User: How can a minibinder cover exposed aromatic side chains while satisfying the charges around them? That is the problem at this site on a SpoVG family protein from the Microgenomates group.

Target: MEMRDVKIKVFIKDKGNLIANANVSINTVLFSFVTIKGFQIWKSDRFNERLQEQVNITPPTKQTYGRYTPQVFFEDKNKWFELEQMVYDAFNTERQKGNSKPATEEVNIDDIPDNL

Starting binder: RDFKAEFRRLYARLGSPRKAMEELKRNNEDAFEAGLSDDDIEQLIEGAVEAMVEKDPDYDVMYFFMVLGNGGVAVDPEDLERALDRVRARQ

Folding the sequences together gives this model.
Amino acid sequence: MEMRDVKIKVFIKDKGNLIANANVSINTVLFSFVTIKGFQIWKSDRFNERLQEQVNITPPTKQTYGRYTPQVFFEDKNKWFELEQMVYDAFNTERQKGNSKPATEEVNIDDIPDNL
Amino acid sequence: RDFKAEFRRLYARLGSPRKAMEELKRNNEDAFEAGLSDDDIEQLIEGAVEAMVEKDPDYDVMYFFMVLGNGGVAVDPEDLERALDRVRARQ
Repeated sequence: MEMRDVKIKVFIKDKGNLIANANVSINTVLFSFVTIKGFQIWKSDRFNERLQEQVNITPPTKQTYGRYTPQVFFEDKNKWFELEQMVYDAFNTERQKGNSKPATEEVNIDDIPDNL
Repeated sequence: RDFKAEFRRLYARLGSPRKAMEELKRNNEDAFEAGLSDDDIEQLIEGAVEAMVEKDPDYDVMYFFMVLGNGGVAVDPEDLERALDRVRARQ
């Protein structure tokens, strides 16, 4: 039931500190599915206790004079933690597929690290 | 102007980091329109981290990032991590 209300598509980067991007689609009451693009999974020096891995999941951001402004806000911190876990789970699933030989290369439209 | 002290007072009074940021921005529209200095941003980061660590036993750096951004403050998330390290070192 909950999984039908949230869809997550992960795009593995495999190199550098940005290790994946994710698009999050949420089934809203008023507008059906709304997709938020540009969630990021970063390799981190800090251990994430909720996820049990050295990764950092960030909302989409806009760069402003060398600093960043998140473009998404969660009024309820615990709902942010729930989404964070869902993004991580989808990342983990997609990462496990990468242990097999890849069959097809896709063009990734979320491709600009300098936009951070 | 002392954004560290102001954020802490507003957070204590309003009980919500979102409301504290909204009120702080409203009280300082001139500074926000002109662009906050690096020192202003550092003071605000320190105040927000101190207040949240004191009041929220389940604080989170990414949530702090989103609160500041919702209030119109662009930051480097790593500066938030460093501020958290400083605040914990003072405990």

Advisor: It must fit nonpolar groups together without stranding charges away from water. All structures here, and all verdicts on binding, are computed rather than measured.

User: The first trial is M66I. Binder M66 nestles against target P59, P70, V72, F73, F74 and W80. What happens?

Advisor: Predicted binding is much weaker, and no reliable pose emerges. Branched isoleucine probably cannot reach where flexible methionine does. The start remains the working design.

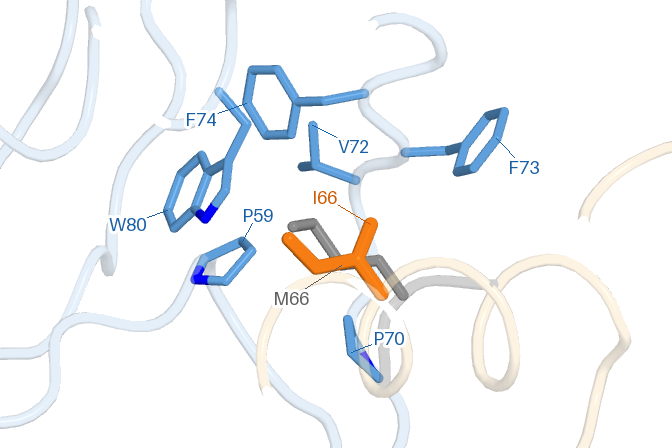
M66I near target P59, P70, F73 and W80, with the old side chain gray, the new one orange and target residues blue. Only one of the repeated predictions is pictured each time, with dashes for its possible hydrogen bonds; the description keeps to bonds found in a majority of the models.

User: What about D38Q, M62Q and V75Y together? D38 pairs with target R67, M62 touches target T58 and W80, and V75 shares a backbone hydrogen bond with target Y68.

Advisor: This variant is predicted to bind far worse, with no dependable placement. Lost charge pairing or nonpolar contact could be responsible, but the mutations cannot be separated.

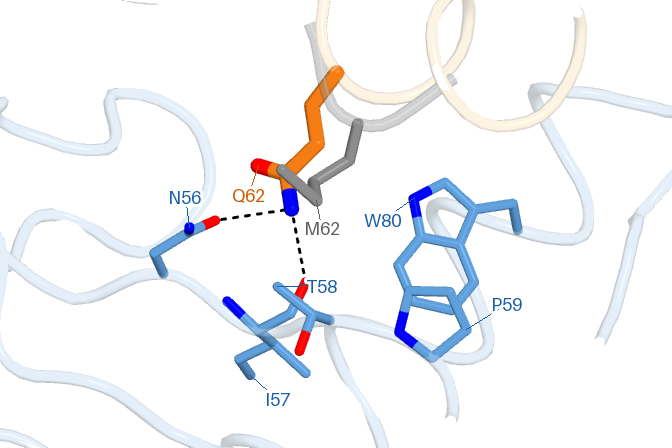
M62Q near target T58, P59 and W80.

User: And R18M? The arginine lies against target F73 and forms a salt bridge with target E75.

Advisor: Predicted binding is greatly reduced. Methionine only grazes target F73, F74 and E75, and some contacts elsewhere disappear. The charge pair likely anchors this edge.

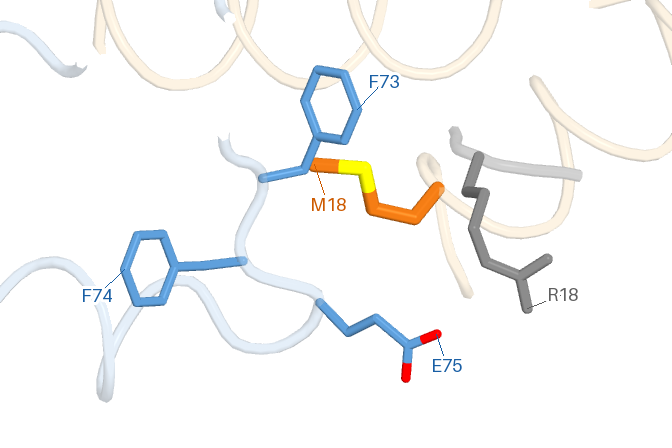
R18M beside target F73, F74 and E75.

User: Binder D58, in a loop, hydrogen-bonds to target K77 through its backbone. How does D58V fare?

Advisor: It is predicted to bind much more weakly. That bond survives, while binder Y63 loses target F73. Valine may reshape the loop, though the local contacts offer no explanation.

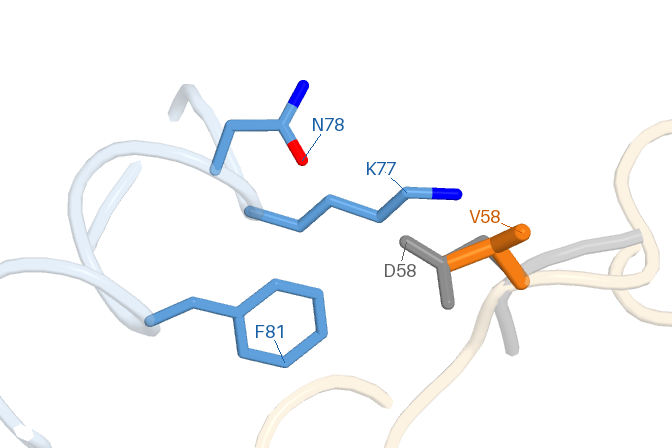
D58V near target K77, N78 and F81.

User: Suppose D58I, D60L and F65W are combined. D58 has that backbone bond, D60 meets target R50 and F81, and F65 touches target P59, T61, Y68 and P70.

Advisor: The combination is predicted to be strongly deleterious, leaving the pose uncertain. Tryptophan's bulk or losing the salt bridge to target R50 might matter, but neither is isolated.

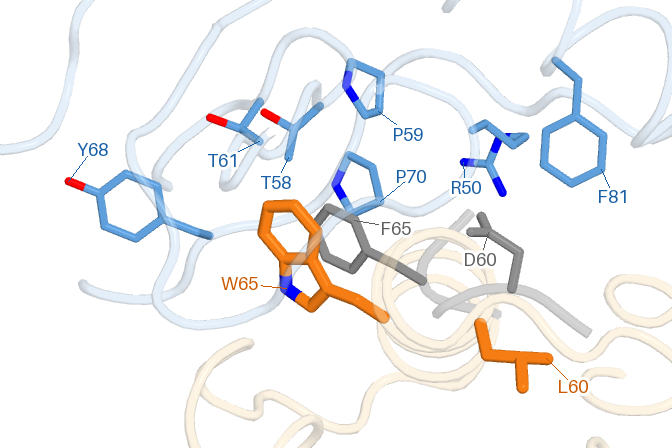
F65W and D60L near target R50, Y68, P70 and F81.

User: What does M62D do to the helix residue touching target T58 and W80?

Advisor: Predicted binding is far weaker, with no trustworthy complex. Burying a short, charged side chain beside tryptophan is probably costly.

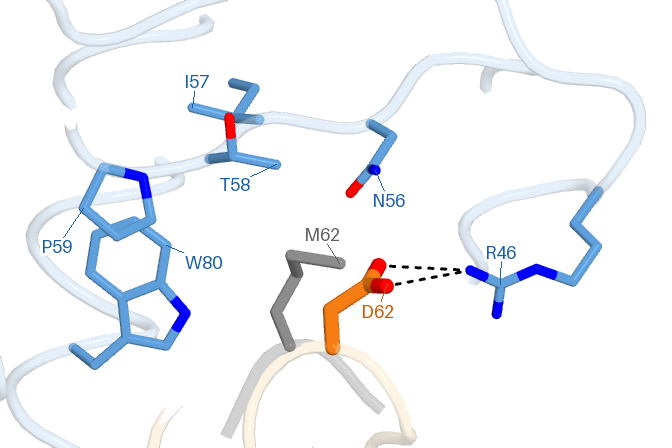
M62D near target T58, P59 and W80.

User: Binder Y59 only brushes target K77 from its loop. What about Y59E?

Advisor: It is predicted to bind much worse. Glutamate gains a salt bridge with target K77, but binder D58 loses its bond to that lysine, and binder F65 loses target P59. The new pair may pull its neighbors out of position.

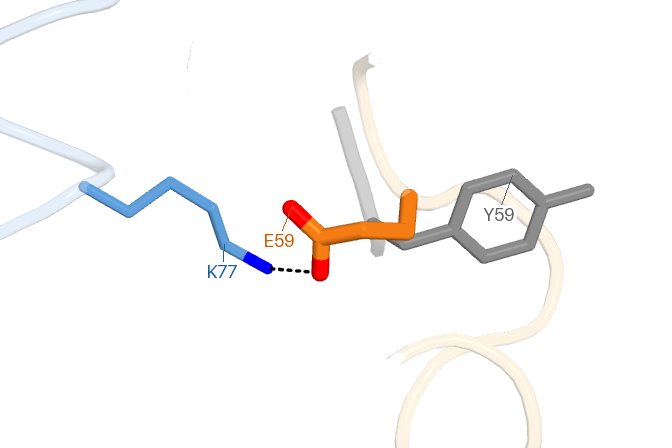
Y59E beside target K77.

User: And E78I, where the glutamate pairs with target R46?

Advisor: Predicted binding is sharply reduced. Isoleucine makes no lasting target contact, and contacts shift around target K77 and P59. Losing the salt bridge is a plausible cause.

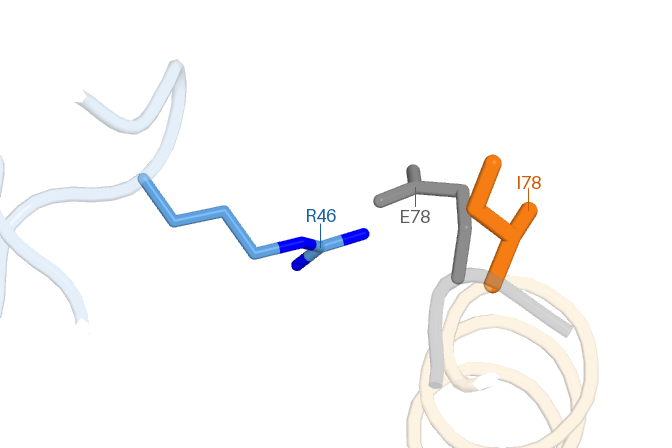
E78I beside target R46.

User: Binder A74, in a loop, rests against target R67. How does A74D compare?

Advisor: It is predicted to bind more weakly. D74 hydrogen-bonds to target T69 and, through its backbone, to target R67, but binder Y63 loses target F73. The polar gains may not repay that loss.

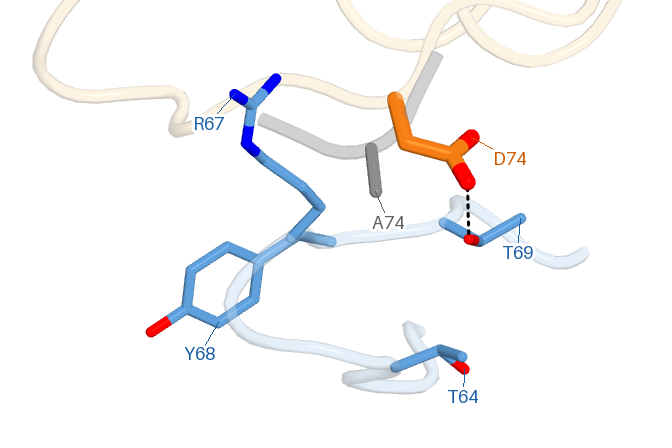
A74D near target R67, Y68 and T69.

User: Take M62T, Y63E and V75Y together. M62 touches target T58 and W80, and V75 bonds to target Y68. Y63 contacts target F73 and K77 and hydrogen-bonds to the target backbone at F74 and E75.

Advisor: Predicted binding is much weaker, without a credible pose. Removing two large side chains from one helix probably hurts, though no mutation can be singled out.

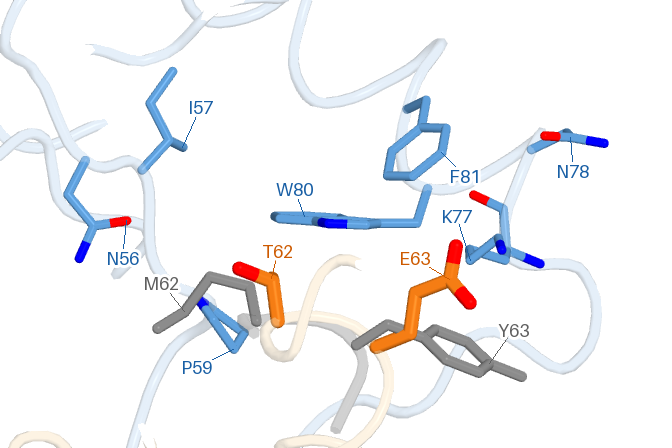
M62T and Y63E laid onto the earlier design's pose, near target P59, K77 and W80.

User: What about F65L, at the ring touching target P59, T61, Y68 and P70?

Advisor: It is predicted to bind more tightly and becomes the working design. Leucine keeps only target P70, but binder Y59, D60 and M62 gain packing against target K77, R50 and P59, respectively. A smaller side chain may let the helix settle.

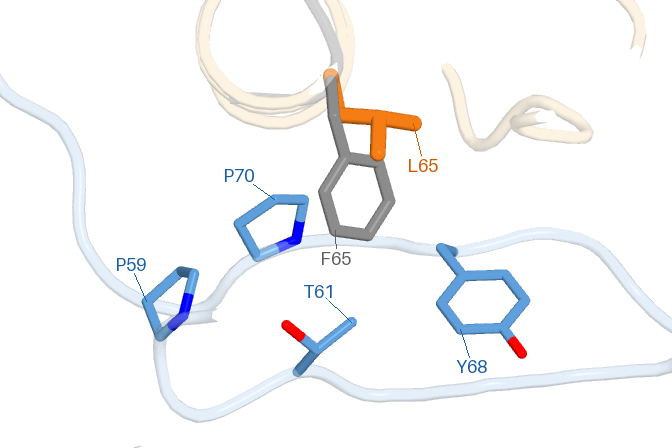
F65L among target P59, T61, Y68 and P70.

User: Binder D76 sits in a loop, hardly touching target G66 and R67. What does D76A do?

Advisor: Predicted binding is improved, so it joins F65L in the working design. Alanine also makes little contact, but binder L65 gains target Y68, suggesting an indirect effect through the loop.

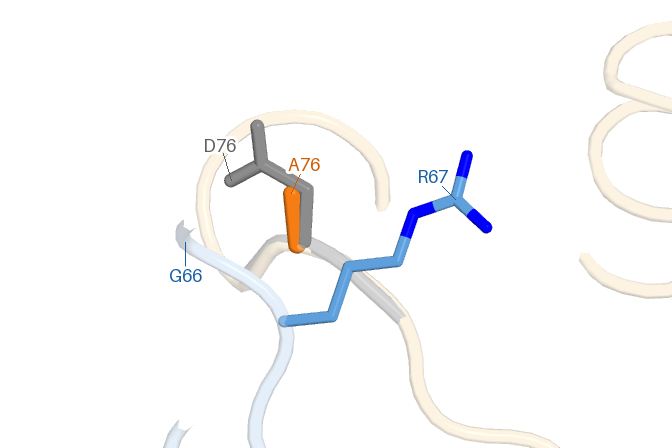
D76A near target G66 and R67.

User: And P77R, where the proline leans on target Y68?

Advisor: The variant is predicted to bind far more weakly. Arginine hydrogen-bonds to target N56, while binder Y59, M62 and L65 lose target K77, P70 and Y68, respectively. In this setting, the bond apparently cannot offset the lost packing.

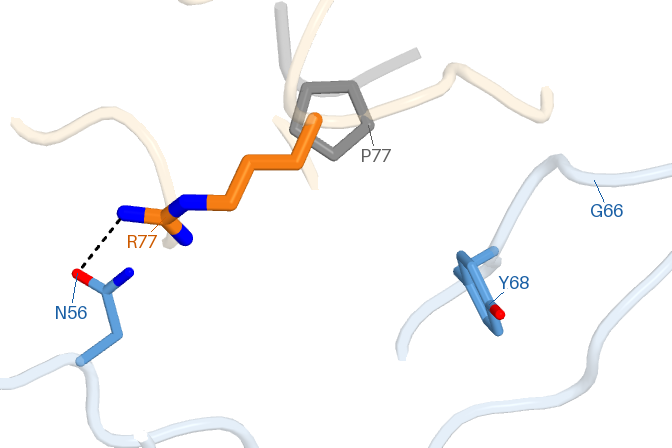
P77R near target N56, G66 and Y68.

User: Binder L65 now touches target Y68 and P70. What happens with L65A?

Advisor: Predicted binding is greatly reduced. Alanine keeps both neighbors, but binder M62 loses target P70. Leucine seems to offer a useful size between alanine and phenylalanine.

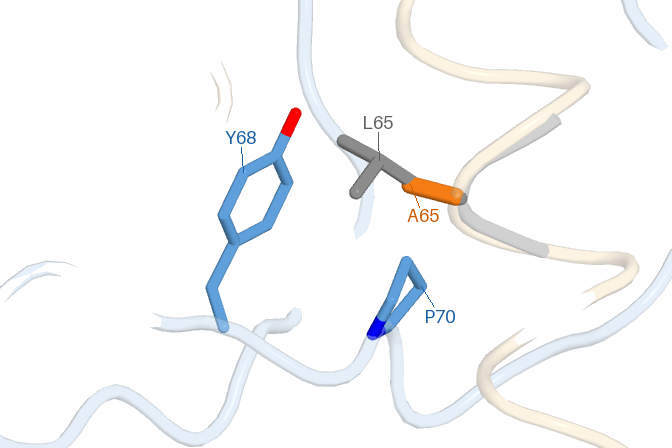
L65A beside target Y68 and P70.

User: How does A74D fare in this working design, where alanine still touches target R67?

Advisor: It is predicted to bind far worse, this time without a reliable pose. Aspartate is disfavored in both backgrounds, perhaps because the loop accommodates its charge poorly.

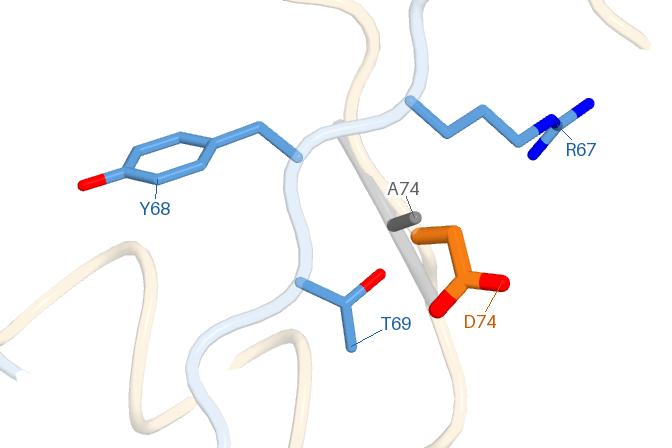
A74D beside target R67, Y68 and T69.

User: What about D60V? The aspartate pairs with target R50, touches target F81, hydrogen-bonds to target W80 and lies near the like-charged target E84.

Advisor: The mutation is predicted to be highly deleterious, and the binder's placement becomes uncertain. Aspartate's polar partners likely outweigh any repulsion.

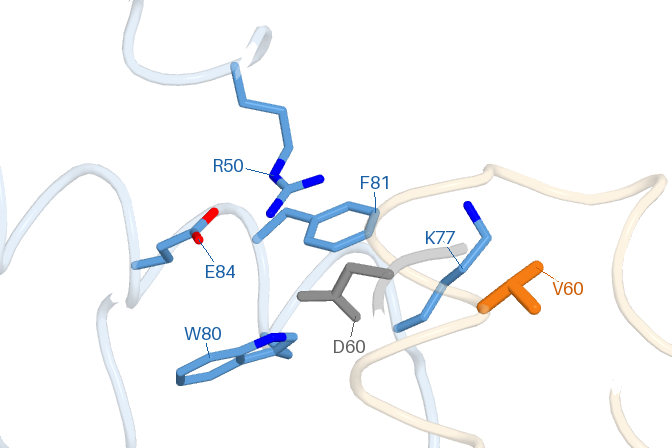
D60V laid onto the earlier design's pose, near target R50, W80, F81 and E84.

User: Consider V67M, N70H and P77R together. V67 skims target F73, N70 rests against it, and P77 touches target Y68.

Advisor: Predicted binding is stronger, and all three enter the working design. Binder M67, H70 and Y63 gather around target F73, while binder R77 hydrogen-bonds to target N56. Some contacts elsewhere are lost. Since P77R alone is unfavorable, better coverage of target F73 plausibly drives the gain, though neither V67M nor N70H is tested alone.

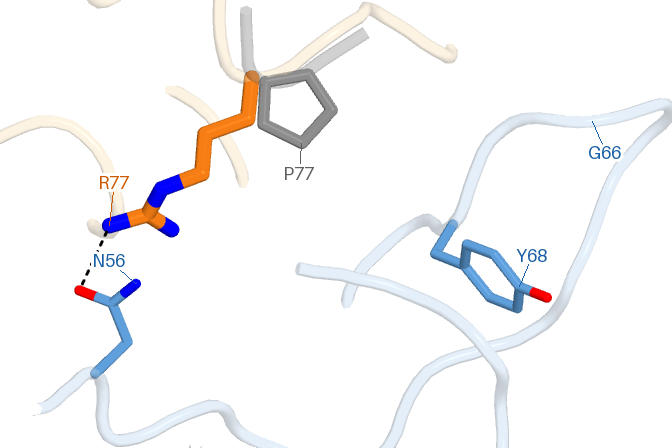
P77R beside target N56, G66 and Y68.

User: And A76L, where alanine scarcely reaches target R67?

Advisor: It is predicted to bind much worse. Leucine gains contact with target R67, but binder A74 loses its backbone bond to that arginine, and binder Y63 loses packing against target E75. The added bulk may displace the loop.

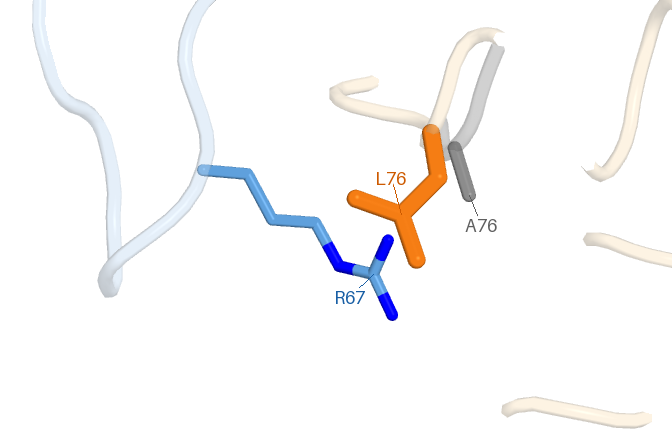
A76L beside target R67.

User: Which design is best overall?

Advisor: The one carrying F65L, V67M, N70H, D76A and P77R, which is predicted to bind far more tightly than the start.

Final binder: RDFKAEFRRLYARLGSPRKAMEELKRNNEDAFEAGLSDDDIEQLIEGAVEAMVEKDPDYDVMYFLMMLGHGGVAVAREDLERALDRVRARQ

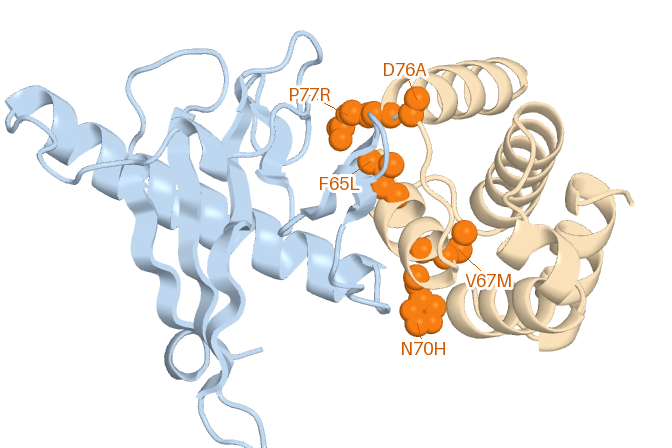
The final complex, with the target pale blue, the binder pale orange and side chains that differ from the start as orange spheres.

User: What does this target want from a binder?

Advisor: The predictions favor a largely nonpolar helix face over target P59, P70, F73 and W80. On the binder, that means flexible methionines at 62 and 66, medium-sized leucine at 65, and a tyrosine at 63 that both packs and hydrogen-bonds. Binder M67, H70 and R77 are supported only as a set.

Around that core they favor complementary charges: binder R18 with target E75, binder D60 with target R50, and acidic binder residues facing target R46. In the binder's loops, they prefer keeping D58 and Y59, with small alanines at 74 and 76.

They disfavor a negative charge at binder 62, isoleucine at 66, alanine at 65 and extra bulk at 76, along with new local contacts that come at the expense of the surrounding fit.